The target is cell division protein ZapA from Nitrososphaerota.

Target sequence: MVTQSITVNGRNYTIILSEQTTMLVTRLRRLYNASYGDVESFDEISGAISSTINELRKHSINPEPREDDLDGVIQALLKLFEKKDANKS

Starting minibinder: MTEEEKKEEVEKIREYLRKQLEFLLKKKVKRQELIAEAIEKIDKFTDEDVLEAKKKLKEAKKKSKNFSLNKMAKDLLEAMKDIIKKLRQ

Every structure and binding outcome here is a prediction, with no laboratory measurement behind it.

The first design swaps Ser68 to Glu in a binder loop, where the serine hydrogen-bonds to ZapA's Asp71 and rests against its Gln75. Predicted affinity falls far below that of the starting design, which serves as the reference until something improves on it. The variant has no reliable bound position, possibly because a negative charge beside the target's Asp71 turns attraction into repulsion.

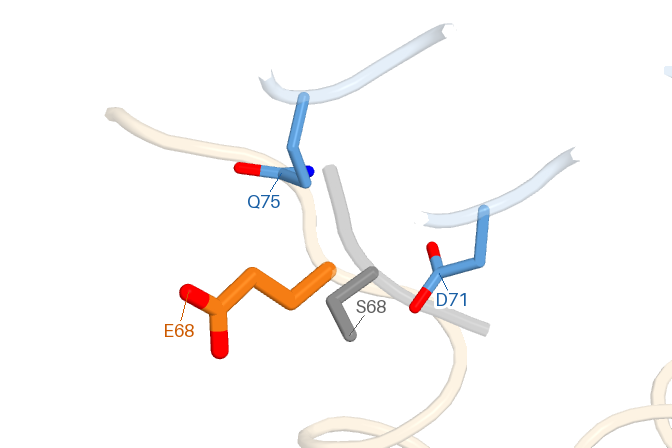
Binder Ser68 to Glu, with the old side chain in gray, the new one in orange, and ZapA's Asp71 and Gln75 in blue. The close-ups each come from a single predicted structure, whose polar contacts are dashed; the text counts only contacts that most of the models share.

In the same loop, the next design changes Ser64 to Asp. This serine only grazes ZapA's Tyr32. Predicted affinity rises, and the design becomes the reference. The aspartate makes equally little contact with that tyrosine, so the contacts do not explain the gain.

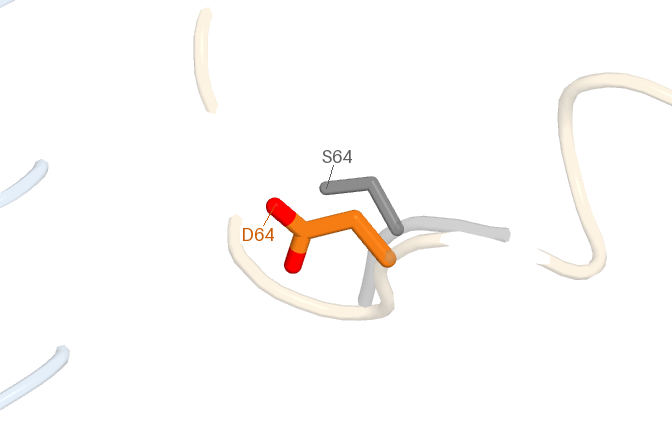
Binder Ser64 to Asp, with no target residue near enough to show.

Four binder swaps come together: Asn66 to Ser, Phe67 to Leu, Leu69 to Val and Asn70 to Asp. Asn66 hydrogen-bonds to ZapA's Glu82, while Phe67 nestles among the target's Leu28, Tyr32, Ile49, Ile53 and Ile74. Leu69 and Asn70, at the start of helix 4, both hydrogen-bond to ZapA's Asp71. Predicted affinity is much lower, and the swaps are discarded. No convincing complex forms. Losing the aromatic ring and placing an acid beside the target's Asp71 are both plausible causes, but their effects cannot be separated.

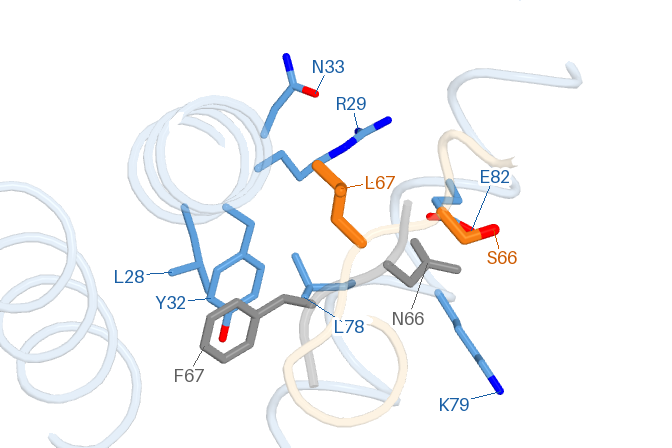
Binder Phe67 to Leu and Asn66 to Ser, with ZapA residues including Leu28, Tyr32 and Glu82.

On the binder's helix 1, Phe23 to Arg replaces a ring that lies against ZapA's Phe42, Ser46 and Ile49. Predicted affinity falls sharply, so the phenylalanine stays. The binder's placement becomes uncertain, probably because a flexible, charged side chain is a poor match for this largely nonpolar patch.

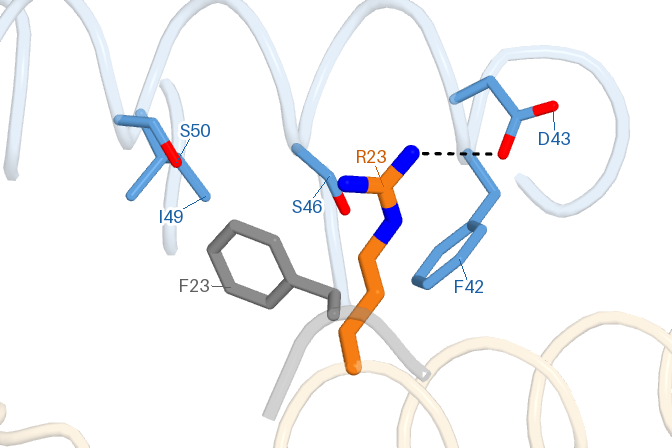
Binder Phe23 to Arg, beside ZapA's Phe42, Asp43, Ser46, Ile49 and Ser50.

Back in the loop, Ser68 to Arg replaces the serine that contacts ZapA's Asp71 and Gln75. The result is a far lower predicted affinity, and the reference holds. Arginine still touches Gln75 but loses the hydrogen bond to Asp71. Since long side chains of either charge fare badly here, serine's small size and well-placed hydroxyl likely matter more than charge.

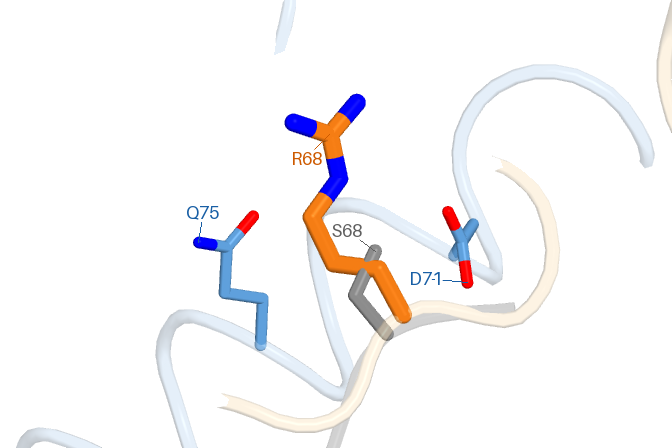
Binder Ser68 to Arg, beside ZapA's Asp71 and Gln75.

The next design combines Lys27 to Glu, Asp64 to Gln, Asn66 to Asp and Met72 to Leu. Lys27, on helix 1, hydrogen-bonds to ZapA's Ser50. In the loop, Asp64 skims the target's Tyr32 and Asn66 hydrogen-bonds to its Glu82. Met72, on helix 4, lies against ZapA's Tyr32, Tyr36 and Phe42. Predicted affinity is higher, and all four swaps enter the reference.

Gln64 now hydrogen-bonds to ZapA's Tyr36, and Asp66 forms a salt bridge with its Lys79. Glu27 hardly reaches the target's Ser50, and Leu72 touches only its Tyr36. Nearby, the binder's Phe67 trades ZapA's Leu28, Ile49 and Ile53 for Arg29 and Asn33, while binder Leu69 settles against the target's Tyr32. The new polar pairings may help, though no single swap can take the credit.

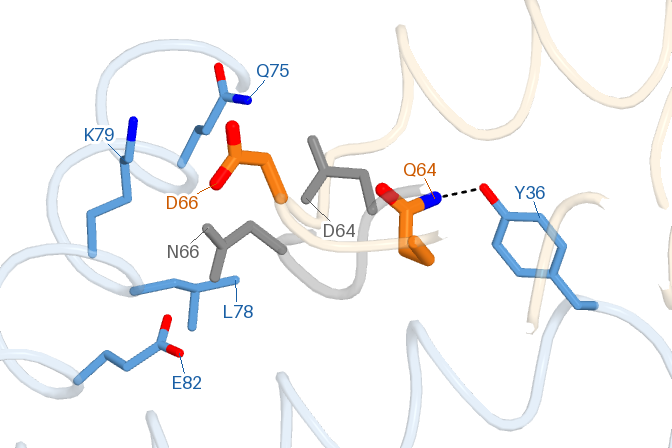
Binder Asn66 to Asp and Asp64 to Gln, with ZapA residues including Tyr36, Lys79 and Glu82.

Leu69 to Val is now tested alone. The leucine leans on ZapA's Tyr32, and its backbone hydrogen-bonds to the target's Asp71. Predicted affinity falls steeply, leaving the reference unchanged. Valine scarcely meets either partner, and other contacts disappear, including the salt bridge from binder Asp66 to ZapA's Lys79. A shorter side chain that branches close to the backbone may be unable to seat this end of helix 4.

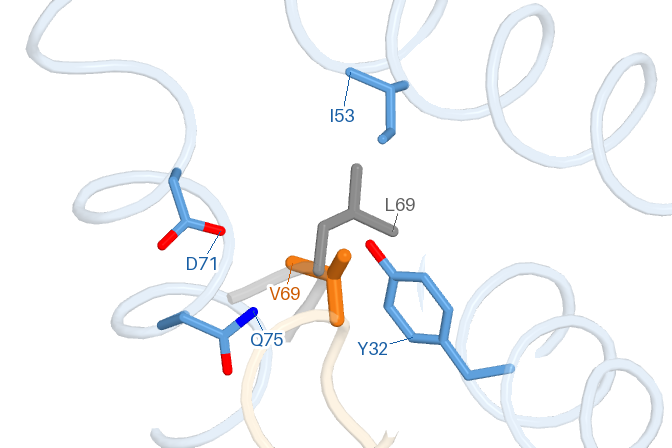
Binder Leu69 to Val, beside ZapA's Tyr32, Ile53, Asp71 and Gln75.

Another design groups Lys61 to Val on helix 3 with Lys65 to Glu, Asp66 to Glu and Phe67 to Asp in the loop. Lys61 touches ZapA's Asn33 and Tyr36 and pairs with its Asp38. Lys65 brushes the target's Glu82, Asp66 pairs with its Lys79, and Phe67 covers its Arg29, Tyr32 and Asn33. Predicted affinity is far lower, and none of the swaps is kept. No dependable binding arrangement emerges. Lost packing and extra negative charge near an acidic surface could both contribute.

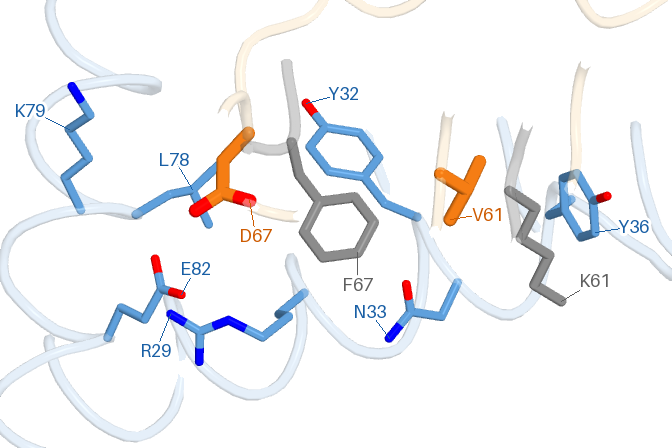
Binder Phe67 to Asp and Lys61 to Val, with ZapA residues including Arg29, Tyr32, Asn33 and Tyr36.

Lys61 to Tyr and Phe67 to Asn revisit two of those sites, the lysine paired with ZapA's Asp38 and the ring against its Arg29, Tyr32 and Asn33. A large fall in predicted affinity leaves the reference in place. Tyr61 preserves the packing against the target's Asn33 and Tyr36 but cannot form the salt bridge, and Asn67 reaches only its Tyr32. Either loss might be responsible.

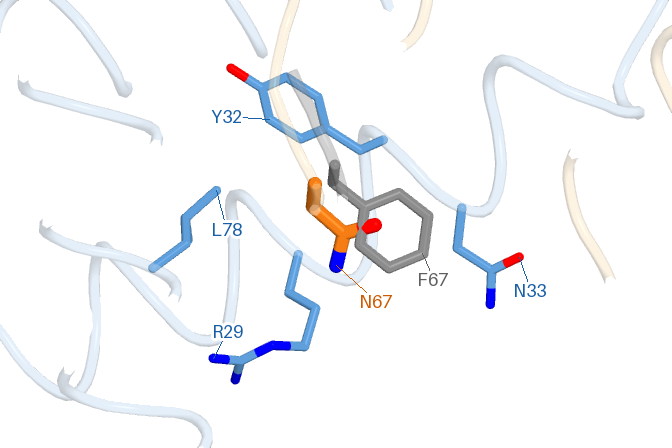
Binder Phe67 to Asn, beside ZapA's Arg29, Tyr32, Asn33 and Leu78.

On helix 1, Leu24 to Phe changes a binder residue with no consistent target contact. Predicted affinity rises, making this the new reference. The phenylalanine also stays off the target. Elsewhere, binder Leu69 gains contact with ZapA's Ile53 and binder Leu72 with ZapA's Tyr32, while binder Lys28 loses a salt bridge to the target's Glu67. The larger ring may act indirectly by adjusting how the binder's helices fit together.

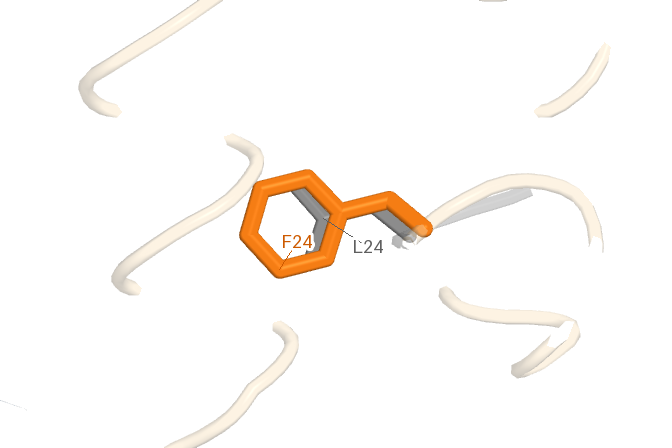
Binder Leu24 to Phe, with no target residue close enough to draw.

The next design pairs Tyr16 to Phe on helix 1 with Ile42 to Val on helix 2. Tyr16 hydrogen-bonds to the backbone of ZapA's Ser35, Tyr36 and Gly37 and lies against its Gly37, Asp38, Val39 and Phe42. The binder's Ile42 has no lasting contact with the target. Predicted affinity is higher, and both swaps carry forward. Phe16 gives up the hydrogen bonds but keeps the packing and extends it to ZapA's Tyr36. This suggests the ring matters more than the hydroxyl, although the valine may also contribute.

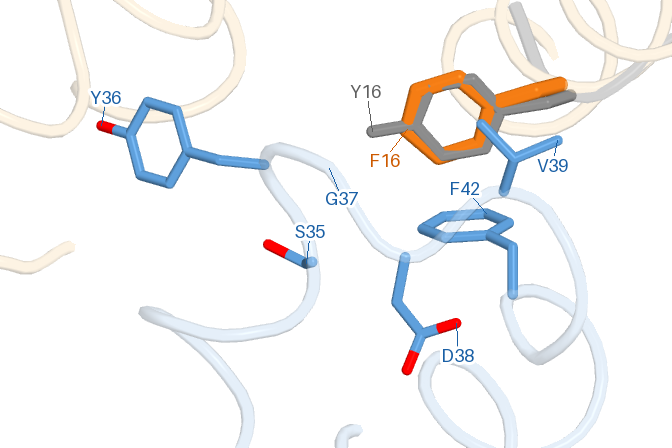
Binder Tyr16 to Phe, beside ZapA's Ser35 through Val39 and Phe42.

Phe23 to Val and Lys28 to Arg follow as a pair. Phe23 sits against ZapA's Phe42, Ser46 and Ile49, and Lys28, in a binder loop, again forms its salt bridge with the target's Glu67 in the current reference. Predicted affinity falls a long way, and both swaps are dropped. The binder cannot be placed with confidence. Because arginine preserves the charge and an earlier Phe23 swap also fares badly, the missing ring is the likelier cause.

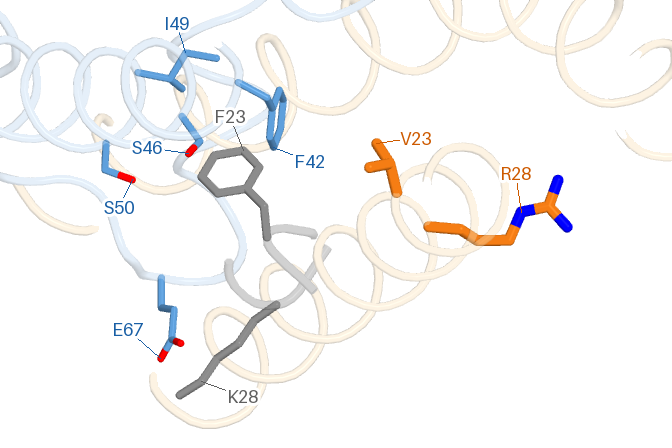
Binder Lys28 to Arg and Phe23 to Val, overlaid on the reference's pose beside ZapA's Phe42, Ser46, Ile49, Ser50 and Glu67.

Phe67 to Tyr adds a hydroxyl to the binder ring that meets ZapA's Arg29, Tyr32 and Asn33. Predicted affinity is essentially unchanged, and the reference keeps phenylalanine. Tyrosine stays against the target's Tyr32 and Asn33 and hydrogen-bonds to the latter, but loses touch with its Arg29. The gain and loss may roughly cancel.

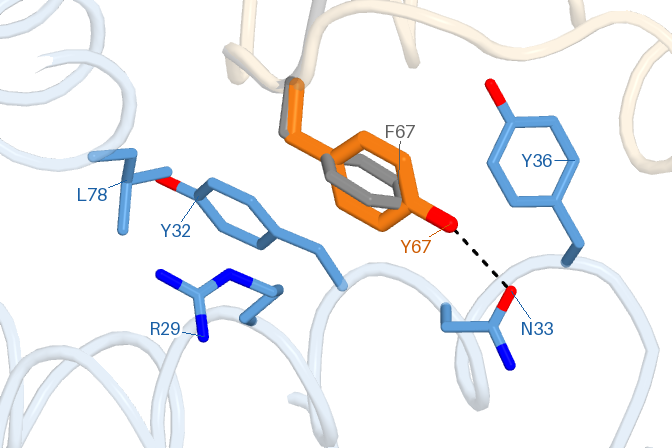
Binder Phe67 to Tyr, with ZapA residues including Arg29, Tyr32 and Asn33.

On helix 3, Lys54 to Ala shortens a side chain that rests on ZapA's Val39. Predicted affinity comes out much lower, so the lysine remains. Alanine makes no stable contact, and the binder's Phe16, Gln20 and Phe67 lose contacts with ZapA's Asp38, Ser35 and Arg29, respectively. Lysine's long hydrocarbon stem probably supplies packing that helps position the rest of the binder.

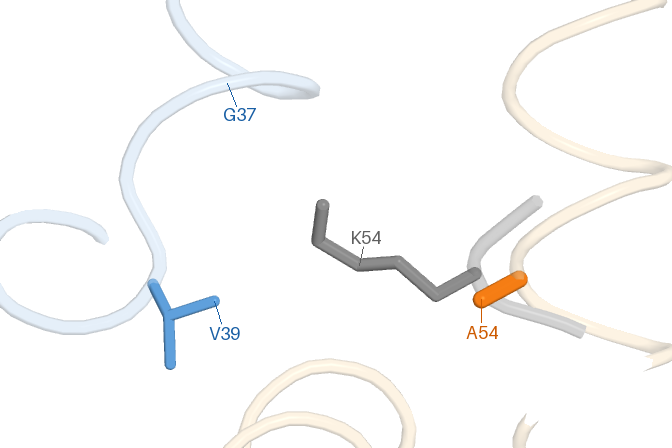
Binder Lys54 to Ala, beside ZapA's Gly37 and Val39.

Gln20 to Lys alters a helix 1 residue that hydrogen-bonds to the backbone of ZapA's Ser35 and touches its Phe42. Predicted affinity holds about level, and the swap is not adopted. Lysine reproduces these contacts, suggesting that either long hydrogen-bond donor can serve here.

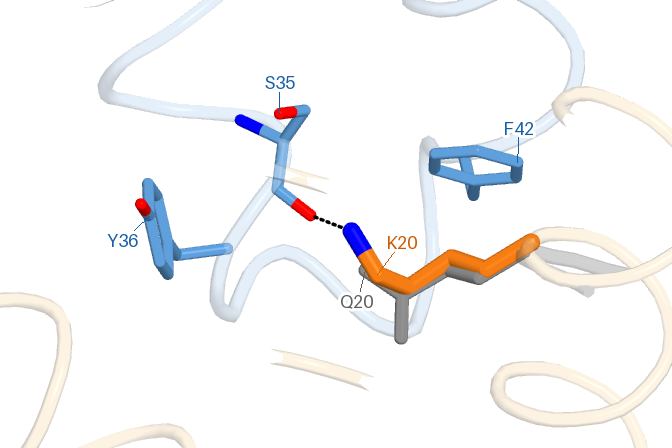
Binder Gln20 to Lys, beside ZapA's Ser35, Tyr36 and Phe42.

On helix 4, Asp75 to Glu lengthens a side chain that rests against ZapA's Tyr36 and hydrogen-bonds to it. Predicted affinity falls heavily, and the reference stands. Glutamate has no sustained target contact. The binder's Gln20, Lys54 and Leu57 also lose contacts, while its Glu15 and Phe67 pick up others. With the charge unchanged, the extra length likely spoils the hydrogen-bond geometry and shifts the interface.

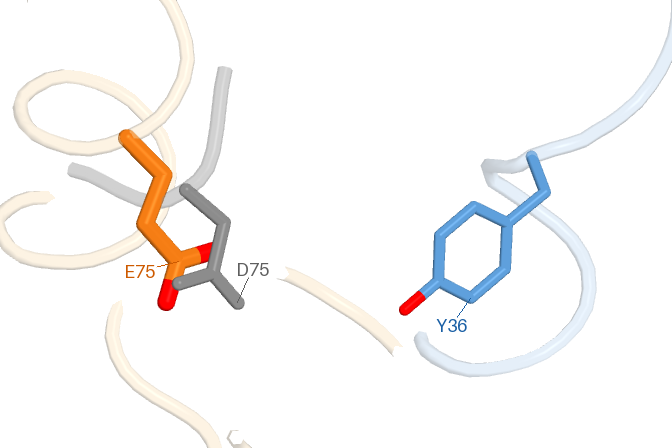
Binder Asp75 to Glu, beside ZapA's Tyr36.

The best design overall is therefore the reference carrying Tyr16 to Phe, Leu24 to Phe, Lys27 to Glu, Ile42 to Val, Ser64 to Gln (by way of Asp), Asn66 to Asp and Met72 to Leu. Its predicted affinity is far higher than the starting design's, and its interface is modelled with confidence.

Final sequence: MTEEEKKEEVEKIREFLRKQLEFFLKEKVKRQELIAEAIEKVDKFTDEDVLEAKKKLKEAKKKQKDFSLNKLAKDLLEAMKDIIKKLRQ

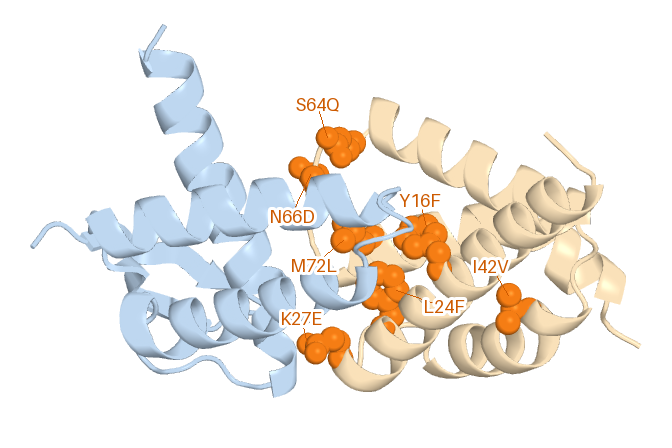
The whole final complex, with ZapA in pale blue, the binder in pale orange and side chains that differ from the start as orange spheres.

For ZapA, the predictions favor aromatic rings at three binder positions: 16 against the target's stretch from Tyr36 to Val39, 23 against its Phe42, Ser46 and Ile49, and 67 against its Tyr32 and Asn33. Phenylalanine suits each, and tyrosine does about as well at 67. They also favor leucine at 69 against the target's Tyr32 and Ile53, a long lysine at 54 over its Val39, and phenylalanine at 24, out of direct contact.

Around this packing, the preferred polar residues have just the reach their partners require. Binder Asp75 meets ZapA's Tyr36, glutamine or lysine at 20 reaches the backbone of its Ser35, and a small Ser68 leads into helix 4, where Leu69 and Asn70 hydrogen-bond to the target's Asp71. Salt bridges from the binder's Lys12, Lys19, Lys28 and Asp66 to ZapA's Glu40, Asp43, Glu67 and Lys79 complete the modelled interface, though none is tested alone. The predictions argue against replacing the rings at binder positions 23 and 67 with small or charged residues, putting long charged side chains at 68, shortening 54 or 69, and lengthening 75.